How can an antibody grip a surface where hydrophobic side chains lie scattered among charges of both signs? This site, on a bacterial pentapeptide repeat-containing protein, poses that problem: covering its nonpolar patches also takes water away from polar groups, which then need new partners. All structures and binding outcomes here come from computer prediction, not experiment.

Target sequence: MDQADFLDDPIFHHLRNNNVEKFSQEMMRRGKVVLEGANFRGVDFQAFPLDTLFLKACYLRDANLRGCDIRHWDLEGSSIHHARIGGTYFPDDVEPDELMMSHTLGTRIRARLNHRVVVGATRKKPAEGA

Starting antibody variable domains: VH: QVQLQQSGAELAKPGASVNLSCKASGYTSTRDTMHWVKQRPGQGLEWIGYIITNYGFVSYNQQFKDKATLTADKSSSTAYMQLSRLTYEDSSVYYCARATLTRSKGSFYMDVWGTGTTVTVSS VL: DVLMTQIPLSLPVSLGDQASISCRSSQNPSSSNISIFLEWYLQKPGQSPKLLIYKASNRASGVPDRFSGSGSGTDFTLKISRVEAEDLGVYYCFQSLEVPYTFGSGTKLEIK

The predicted pose of the binder on its target:
Amino acid sequence: MDQADFLDDPIFHHLRNNNVEKFSQEMMRRGKVVLEGANFRGVDFQAFPLDTLFLKACYLRDANLRGCDIRHWDLEGSSIHHARIGGTYFPDDVEPDELMMSHTLGTRIRARLNHRVVVGATRKKPAEGA
Amino acid sequence: QVQLQQSGAELAKPGASVNLSCKASGYTSTRDTMHWVKQRPGQGLEWIGYIITNYGFVSYNQQFKDKATLTADKSSSTAYMQLSRLTYEDSSVYYCARATLTRSKGSFYMDVWGTGTTVTVSS
Amino acid sequence: DVLMTQIPLSLPVSLGDQASISCRSSQNPSSSNISIFLEWYLQKPGQSPKLLIYKASNRASGVPDRFSGSGSGTDFTLKISRVEAEDLGVYYCFQSLEVPYTFGSGTKLEIK
């Protein structure tokens, strides 16, 4: 189990305590909030307004992300092991196979950094018919 | 592509209120944020606040908290700004601007702007 | 409040010149977070503002590669390698990290 931190930031605590009201009040005052390396195991994100919350390399095992739009998050180094991800909008720099590996096996996500990251990572799909 | 249609020019007397509208057409997201920006004649841009149209979540520049009220109608994809207790200093062009989630890791940015609504406060 | 200071306020150029516009924030963030939410906008005469650069250095869709943004901490620069007539107007930097979000005072790029 990876070492993920409990942060002092009030926003972190409001998320972990499922306090949507306090979360919203704080976000109105602050603007954009970046949380990195935080332990969000089992957290229910579904009811929170996530638009100005930016997670980076966080532990999301068993989290509820159903229907959440997290395309602005940085999932590099994050784990979504057993998270609820039906209808979730993921960042476009994470391949579906990487998401499924993290979901199923608990691996840390490796986001695509360039065309030559892995042998075959830079490829032209010959089935361009769409 | 999203386009923002702003309501027509307003002529008002000091002390009155006006309501400005900004209707989004084309693709919209439940996470789109509508910003409002003031520009006095010949001057720069001033951020008023934003609303997340689906939730009604608002954030204000403190200078405008008692001047502007932001609302939205999710069913019509329309954001509104009411300006109250108008003074001559409120004579300006008011823009709405949409910020949306990007496909890359990053922040929201105002990538679609309305054409502006001119408000003139005159006796 | 984060004050965004732009220099110069007016920048007369000949077409084909390189142009450089400076933007400095009043805050000294303990991280590079302000650069993540540092944007540049162009307002051409009689038009609405238009996004040019986000995250300090990323060009928005459709923006020519003659535009480049750079900087970190509190100091940011927008450069235009070869000014064209369509580039004339007022350039604004903008921080969207801390409420109230703030624009710089603007730099008018104009023919000398």

Numbering runs sequentially along each chain. Each round mutates the current lead, initially the starting design, and is judged against it.

## Round 1

What do light-chain N33->Y and E98->A do?

Prediction: The variant is expected to be a stronger binder and becomes the current lead. Light-chain N33 only grazes target V34, whereas tyrosine rests against it and hydrogen-bonds to target E36. Light-chain position 98 stays marginal to target R30, and heavy-chain R103 loses contact with target D92. The tyrosine plausibly drives the gain, though it is not tested alone.

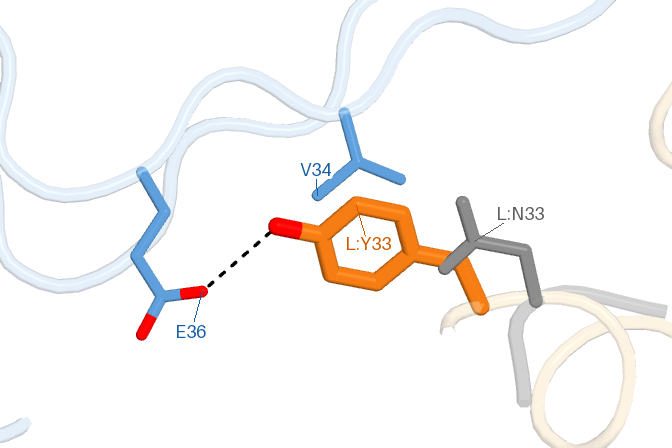
Light-chain N33->Y beside target V34 and E36, with the old side chain gray, the new one orange and target residues blue. Here and below, any dashes link polar atoms that lie close in one sampled model; some don't hold up in repeat predictions, and the text doesn't count them.

## Round 2

How do heavy-chain L101->N and S104->T fare?

Prediction: They are predicted to be severely damaging and are dropped. In the lead, heavy-chain L101 lies against target H72, while heavy-chain S104 skims target D92. Losing leucine's nonpolar surface may matter, but the variant cannot be placed reliably.

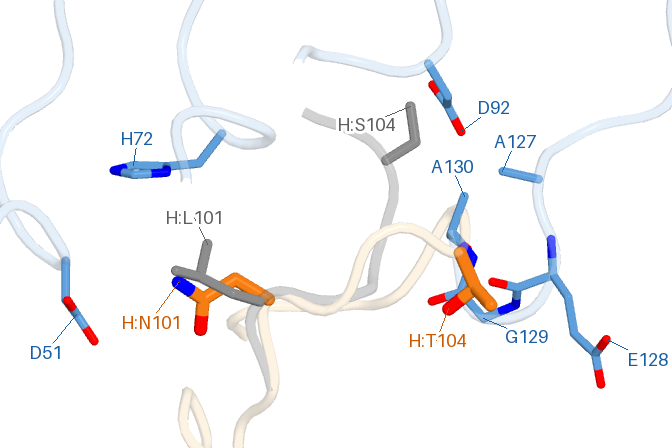
Heavy-chain L101->N and S104->T, overlaid on the earlier pose near target D51, H72 and D92.

## Round 3

What about heavy-chain F57->G, R103->L and S107->R with light-chain Y33->F?

Prediction: A much weaker binder is expected, so the lead stands. Glycine removes the ring covering target S24, M27 and M28, and phenylalanine lacks the hydroxyl that bonds to target E36. The other two positions have no stable contacts to lose. With no trustworthy pose, the cause remains uncertain.

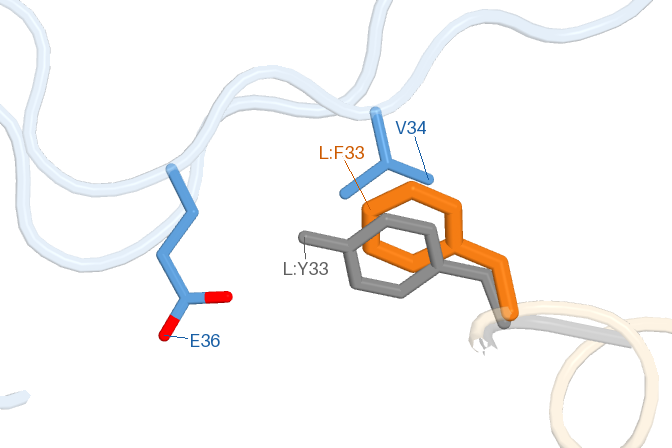
Light-chain Y33->F, overlaid on the earlier pose beside target V34 and E36.

## Round 4

What follows from heavy-chain T102->F and light-chain Y33->S?

Prediction: This pair is predicted to be highly damaging and is discarded. No dependable pose emerges. Heavy-chain T102 has no lasting target contact, while serine is probably too short to replace light-chain Y33 against target V34 and E36.

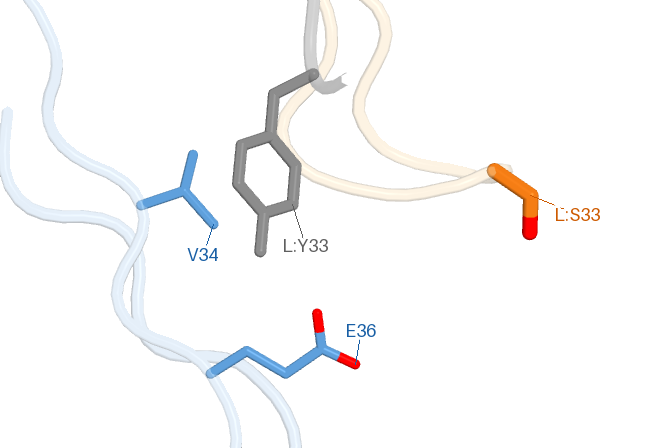
Light-chain Y33->S, superimposed on the earlier pose by target V34 and E36.

## Round 5

What happens with heavy-chain V58->T and light-chain I36->M?

Prediction: The mutations are predicted to be advantageous, and both are kept. Light-chain I36 makes no steady contact, but the longer, flexible methionine reaches target V34, perhaps extending the hydrophobic cover there. Heavy-chain position 58 still only brushes target M28, and heavy-chain S104 gains contact with target P91.

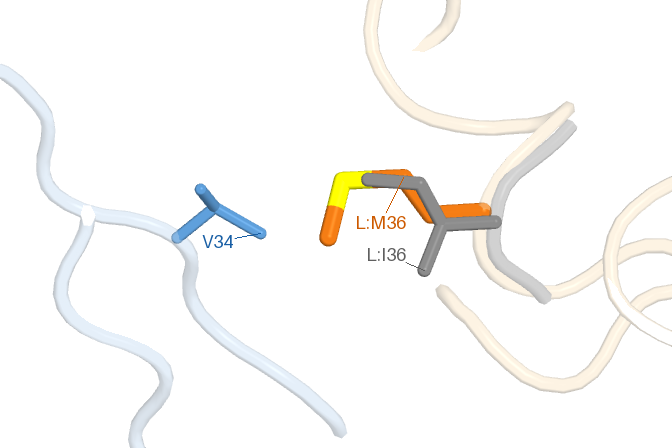
Light-chain I36->M next to target V34.

## Round 6

How does the lead respond to heavy-chain T58->S, S59->D and K105->R with light-chain Y101->W?

Prediction: The result is expected to be a far weaker binder and is set aside. In the lead, heavy-chain T58 grazes target M28, and heavy-chain S59 hydrogen-bonds to that residue's backbone. Heavy-chain K105 forms salt bridges with target D74 and D93, and light-chain Y101 sits against target G31. Aspartate cannot donate serine's hydrogen bond and tryptophan may be too bulky, but without a reliable pose these remain guesses.

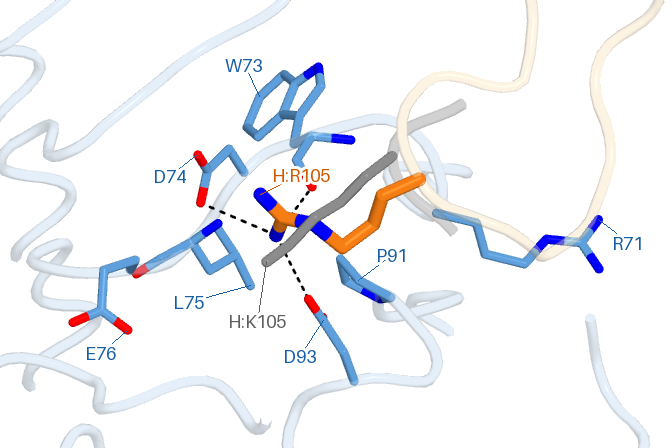
Heavy-chain K105->R among target R71, D74 and D93.

## Round 7

What comes of heavy-chain F57->L, T102->Y and K105->R with light-chain S30->L?

Prediction: A stronger binder is expected, and all four carry forward. Heavy-chain position 57 trades contact with target M27 and M28 for target S24, M28 and P49. Nearby, heavy-chain I52 and S59 settle against target M28, and heavy-chain Y55 against target P49, suggesting that leucine lets the loop fit more closely.

Heavy-chain R105 keeps the salt bridges to target D74 and D93 and adds a hydrogen bond between its backbone and that of target R71. The other two positions make no steady contact before or after. No single mutation can claim the gain.

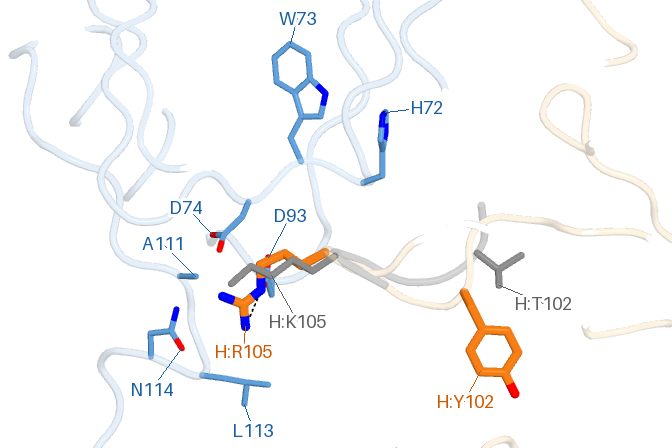
Heavy-chain K105->R and T102->Y with target H72, D74, D93 and L113.

## Round 8

What is the effect of heavy-chain T100->D and S104->T?

Prediction: They are predicted to be damaging, leaving the lead unchanged. Heavy-chain S104 now hydrogen-bonds to the backbone and side chain of target D92, and threonine here loses both bonds. Neither residue at heavy-chain position 100 engages the target. Heavy-chain R31 and L101 also let go of target H72 and R71 respectively, and new contacts elsewhere apparently do not compensate.

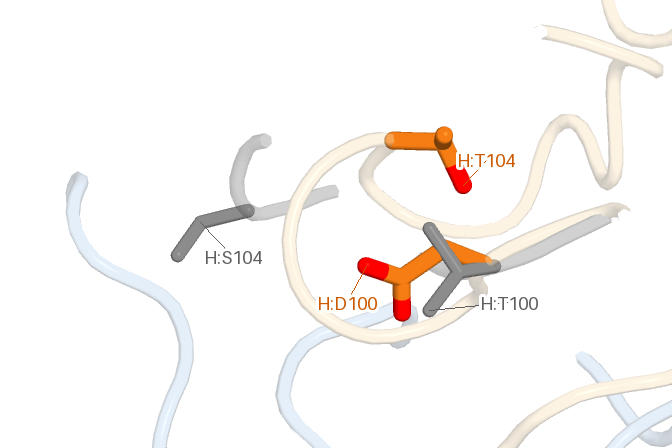
Heavy-chain S104->T and T100->D, with the old binder laid onto the new pose and no target residue close enough to draw.

## Round 9

And heavy-chain S29->F with S104->T?

Prediction: This variant is expected to be a much weaker binder and is not kept. The antibody shifts, heavy-chain position 104 loses target D92, and heavy-chain R31 loses its salt bridges to target D51 and D69. Heavy-chain position 29 has no stable contact in either form, so phenylalanine may act indirectly by disturbing the loop carrying that arginine.

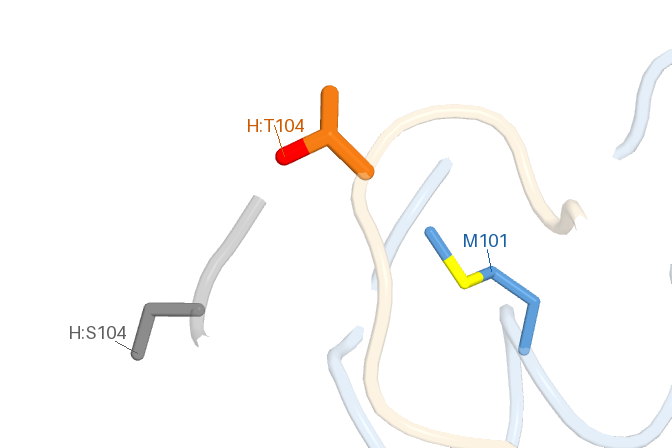
Heavy-chain S104->T near target M101, with the old binder laid onto the new pose.

## Round 10

How do heavy-chain L101->N and S104->T behave in the current lead?

Prediction: Again they are predicted to be severely damaging and are dropped. Leucine lies against target R71 and H72, whereas asparagine only skims them and target D69. Threonine retains a hydrogen bond to target D92 and touches target D93, which points suspicion toward the lost leucine. Contacts with target S24 and M28 also thin out.

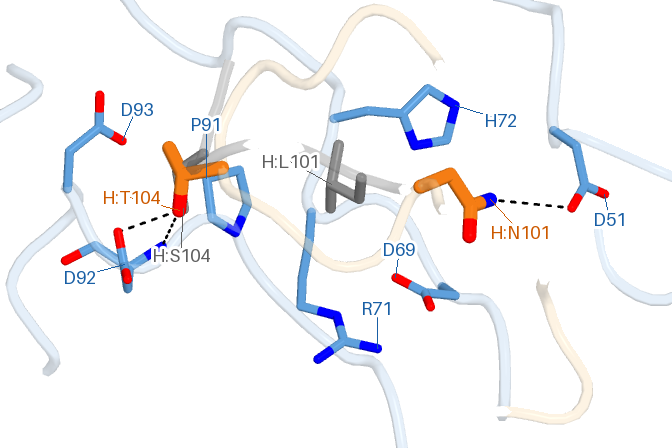
Heavy-chain L101->N and S104->T with target R71, H72, D92 and D93.

## Round 11

What if heavy-chain S104->T accompanies light-chain Y101->F?

Prediction: A far weaker binder is expected, and the lead stays. The pose moves, separating heavy-chain position 104 from target D92 and light-chain position 101 from target G31. Heavy-chain L101 also leaves target R71. The contacts do not explain why such small changes move so much.

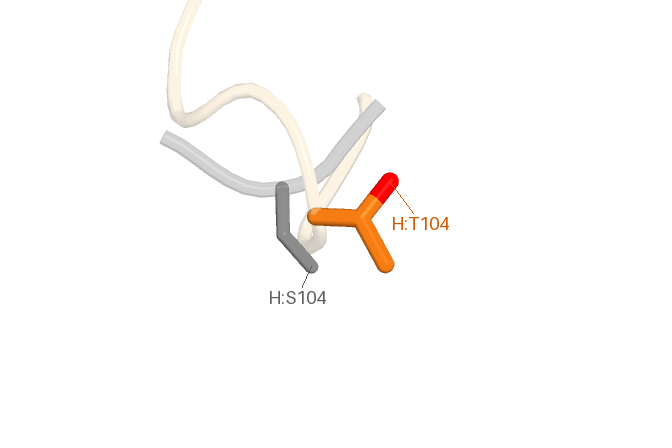
Heavy-chain S104->T, with the old binder overlaid on the new pose and no target residue within drawing range.

## Round 12

Where do heavy-chain G56->N and S104->T leave the design?

Prediction: They are predicted to be tolerated, with no clear gain, and are not adopted. Heavy-chain position 56 still has no steady contact. In place of serine's bonds to target D92, threonine bonds to the backbones of target R71 and D92 and rests against target D92 and D93. Heavy-chain R105 adds a hydrogen bond to target N114. Threonine can therefore fit, and its effect seems to depend on the accompanying mutation.

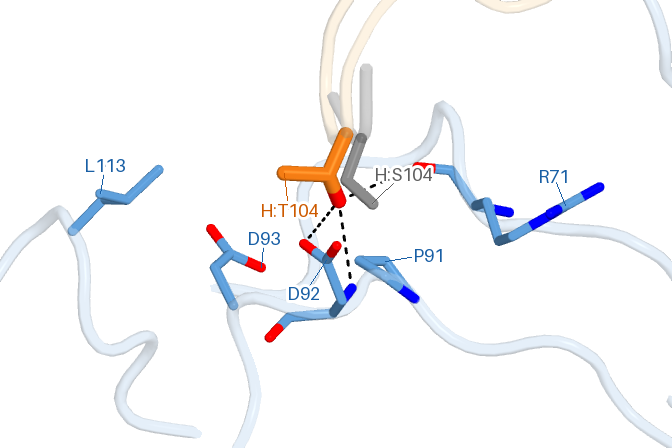
Heavy-chain S104->T among target R71, P91, D92 and D93.

## Round 13

What do heavy-chain T33->N and light-chain Y101->F bring?

Prediction: The pair is predicted to be advantageous and joins the lead. Heavy-chain position 33 goes from no steady contact to brushing target D51. Phenylalanine covers target G31 as tyrosine does, so the hydroxyl appears dispensable here. These modest differences leave the gain unexplained.

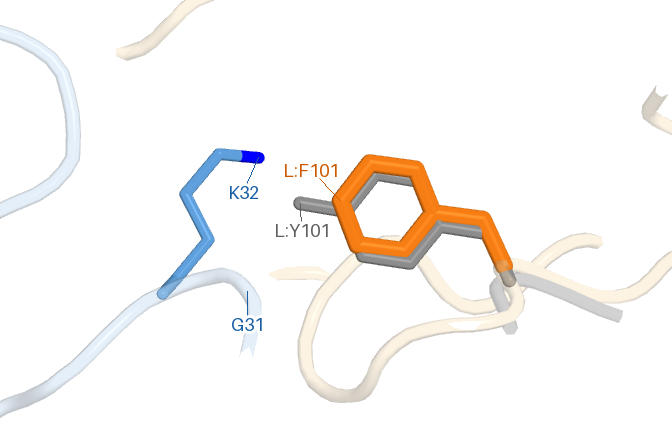
Light-chain Y101->F beside target G31 and K32.

## Round 14

How about heavy-chain T30->Q, L101->A and F108->G with light-chain L30->Y?

Prediction: The variant is expected to be a much weaker binder and is rejected. Heavy-chain L101 and F108 together cover target D51, R71 and H72, and their small replacements hold none of these. The pose shifts, breaking bonds to target D69 and D92. Light-chain Y30 newly reaches target L105, while heavy-chain position 30 remains unengaged. Lost hydrophobic bulk is a likely cause.

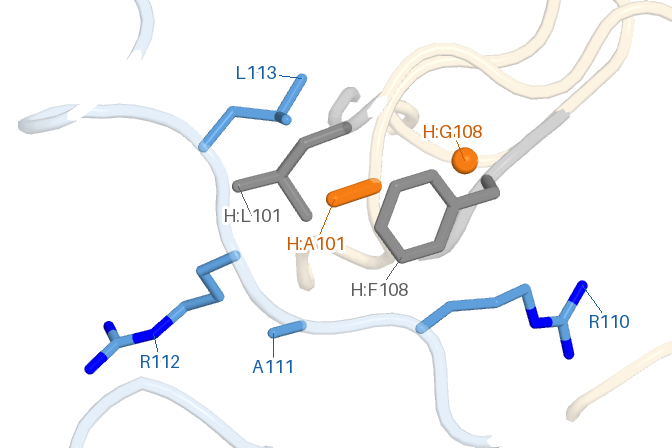
Heavy-chain L101->A and F108->G near target R110 to L113, with the old binder laid onto the new pose.

## Round 15

What results from heavy-chain L57->Y and F108->L?

Prediction: They are predicted to be highly damaging, so the lead holds. Tyrosine keeps leucine's contacts with target S24, M28 and P49, but heavy-chain position 108 moves from target D51 and H72 to target K32 and F54. Although heavy-chain L101 picks up target D51, heavy-chain R31 loses its salt bridge there, and heavy-chain I52 leaves target M28. Either mutation could be responsible.

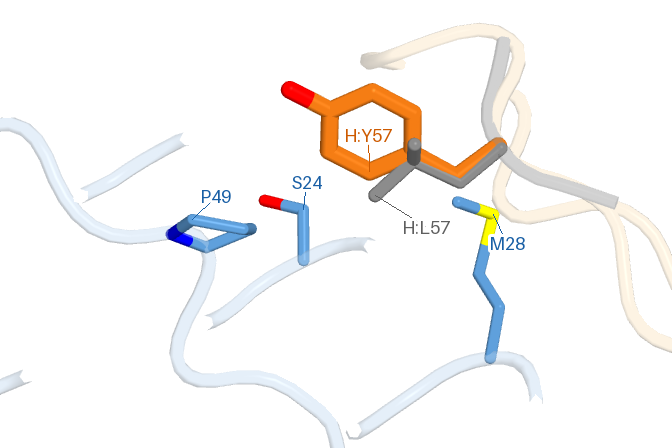
Heavy-chain L57->Y with target S24, M28 and P49.

## The resulting design

The best design comes from round 13 and is expected to be a far stronger binder than the start, with a confidently modelled interface. It carries heavy-chain T33->N, F57->L, V58->T, T102->Y and K105->R, plus light-chain S30->L, N33->Y, I36->M, E98->A and Y101->F.

Final sequence: VH: QVQLQQSGAELAKPGASVNLSCKASGYTSTRDNMHWVKQRPGQGLEWIGYIITNYGLTSYNQQFKDKATLTADKSSSTAYMQLSRLTYEDSSVYYCARATLYRSRGSFYMDVWGTGTTVTVSS VL: DVLMTQIPLSLPVSLGDQASISCRSSQNPLSSYISMFLEWYLQKPGQSPKLLIYKASNRASGVPDRFSGSGSGTDFTLKISRVEAEDLGVYYCFQSLAVPFTFGSGTKLEIK

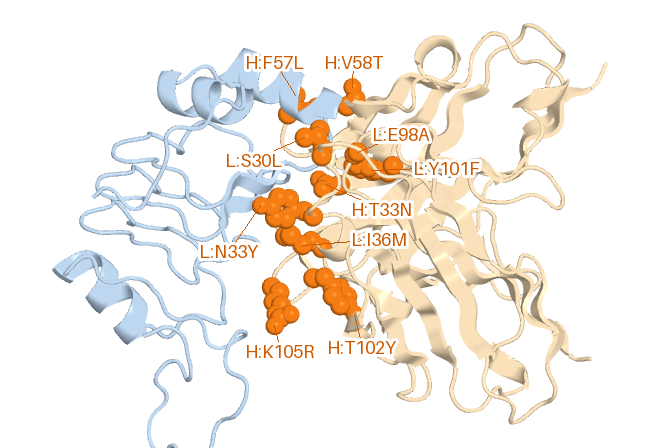
The final complex, with the target pale blue, the binder pale orange and side chains that differ from the start as orange spheres.

## What does this target want?

In the heavy chain, the predictions favor arginine at 31 to pair with target D51 and D69, and substantial nonpolar side chains at 101 and 108 over target D51, R71 and H72. Heavy-chain I52, Y55 and L57 cover the patch around target M28 and P49, while heavy-chain serines 59 and 104 hydrogen-bond to the target's M28 backbone and D92 respectively. Heavy-chain R105 ends up against target L113, so its earlier salt bridges may be optional.

In the light chain, they favor tyrosine at 33 to reach target E36, joined around target V34 by hydrophobic residues at 36 and 37. Light-chain S96, L97 and V99 hold target R30 to K32 largely through backbone hydrogen bonds, with light-chain F101 over target G31.

The predictions disfavor combinations that shrink heavy-chain L101 or F108, make the former polar, replace light-chain Y33, or pull heavy-chain R31 from its acidic partners. Because every round changes several residues, each of these preferences is an inference.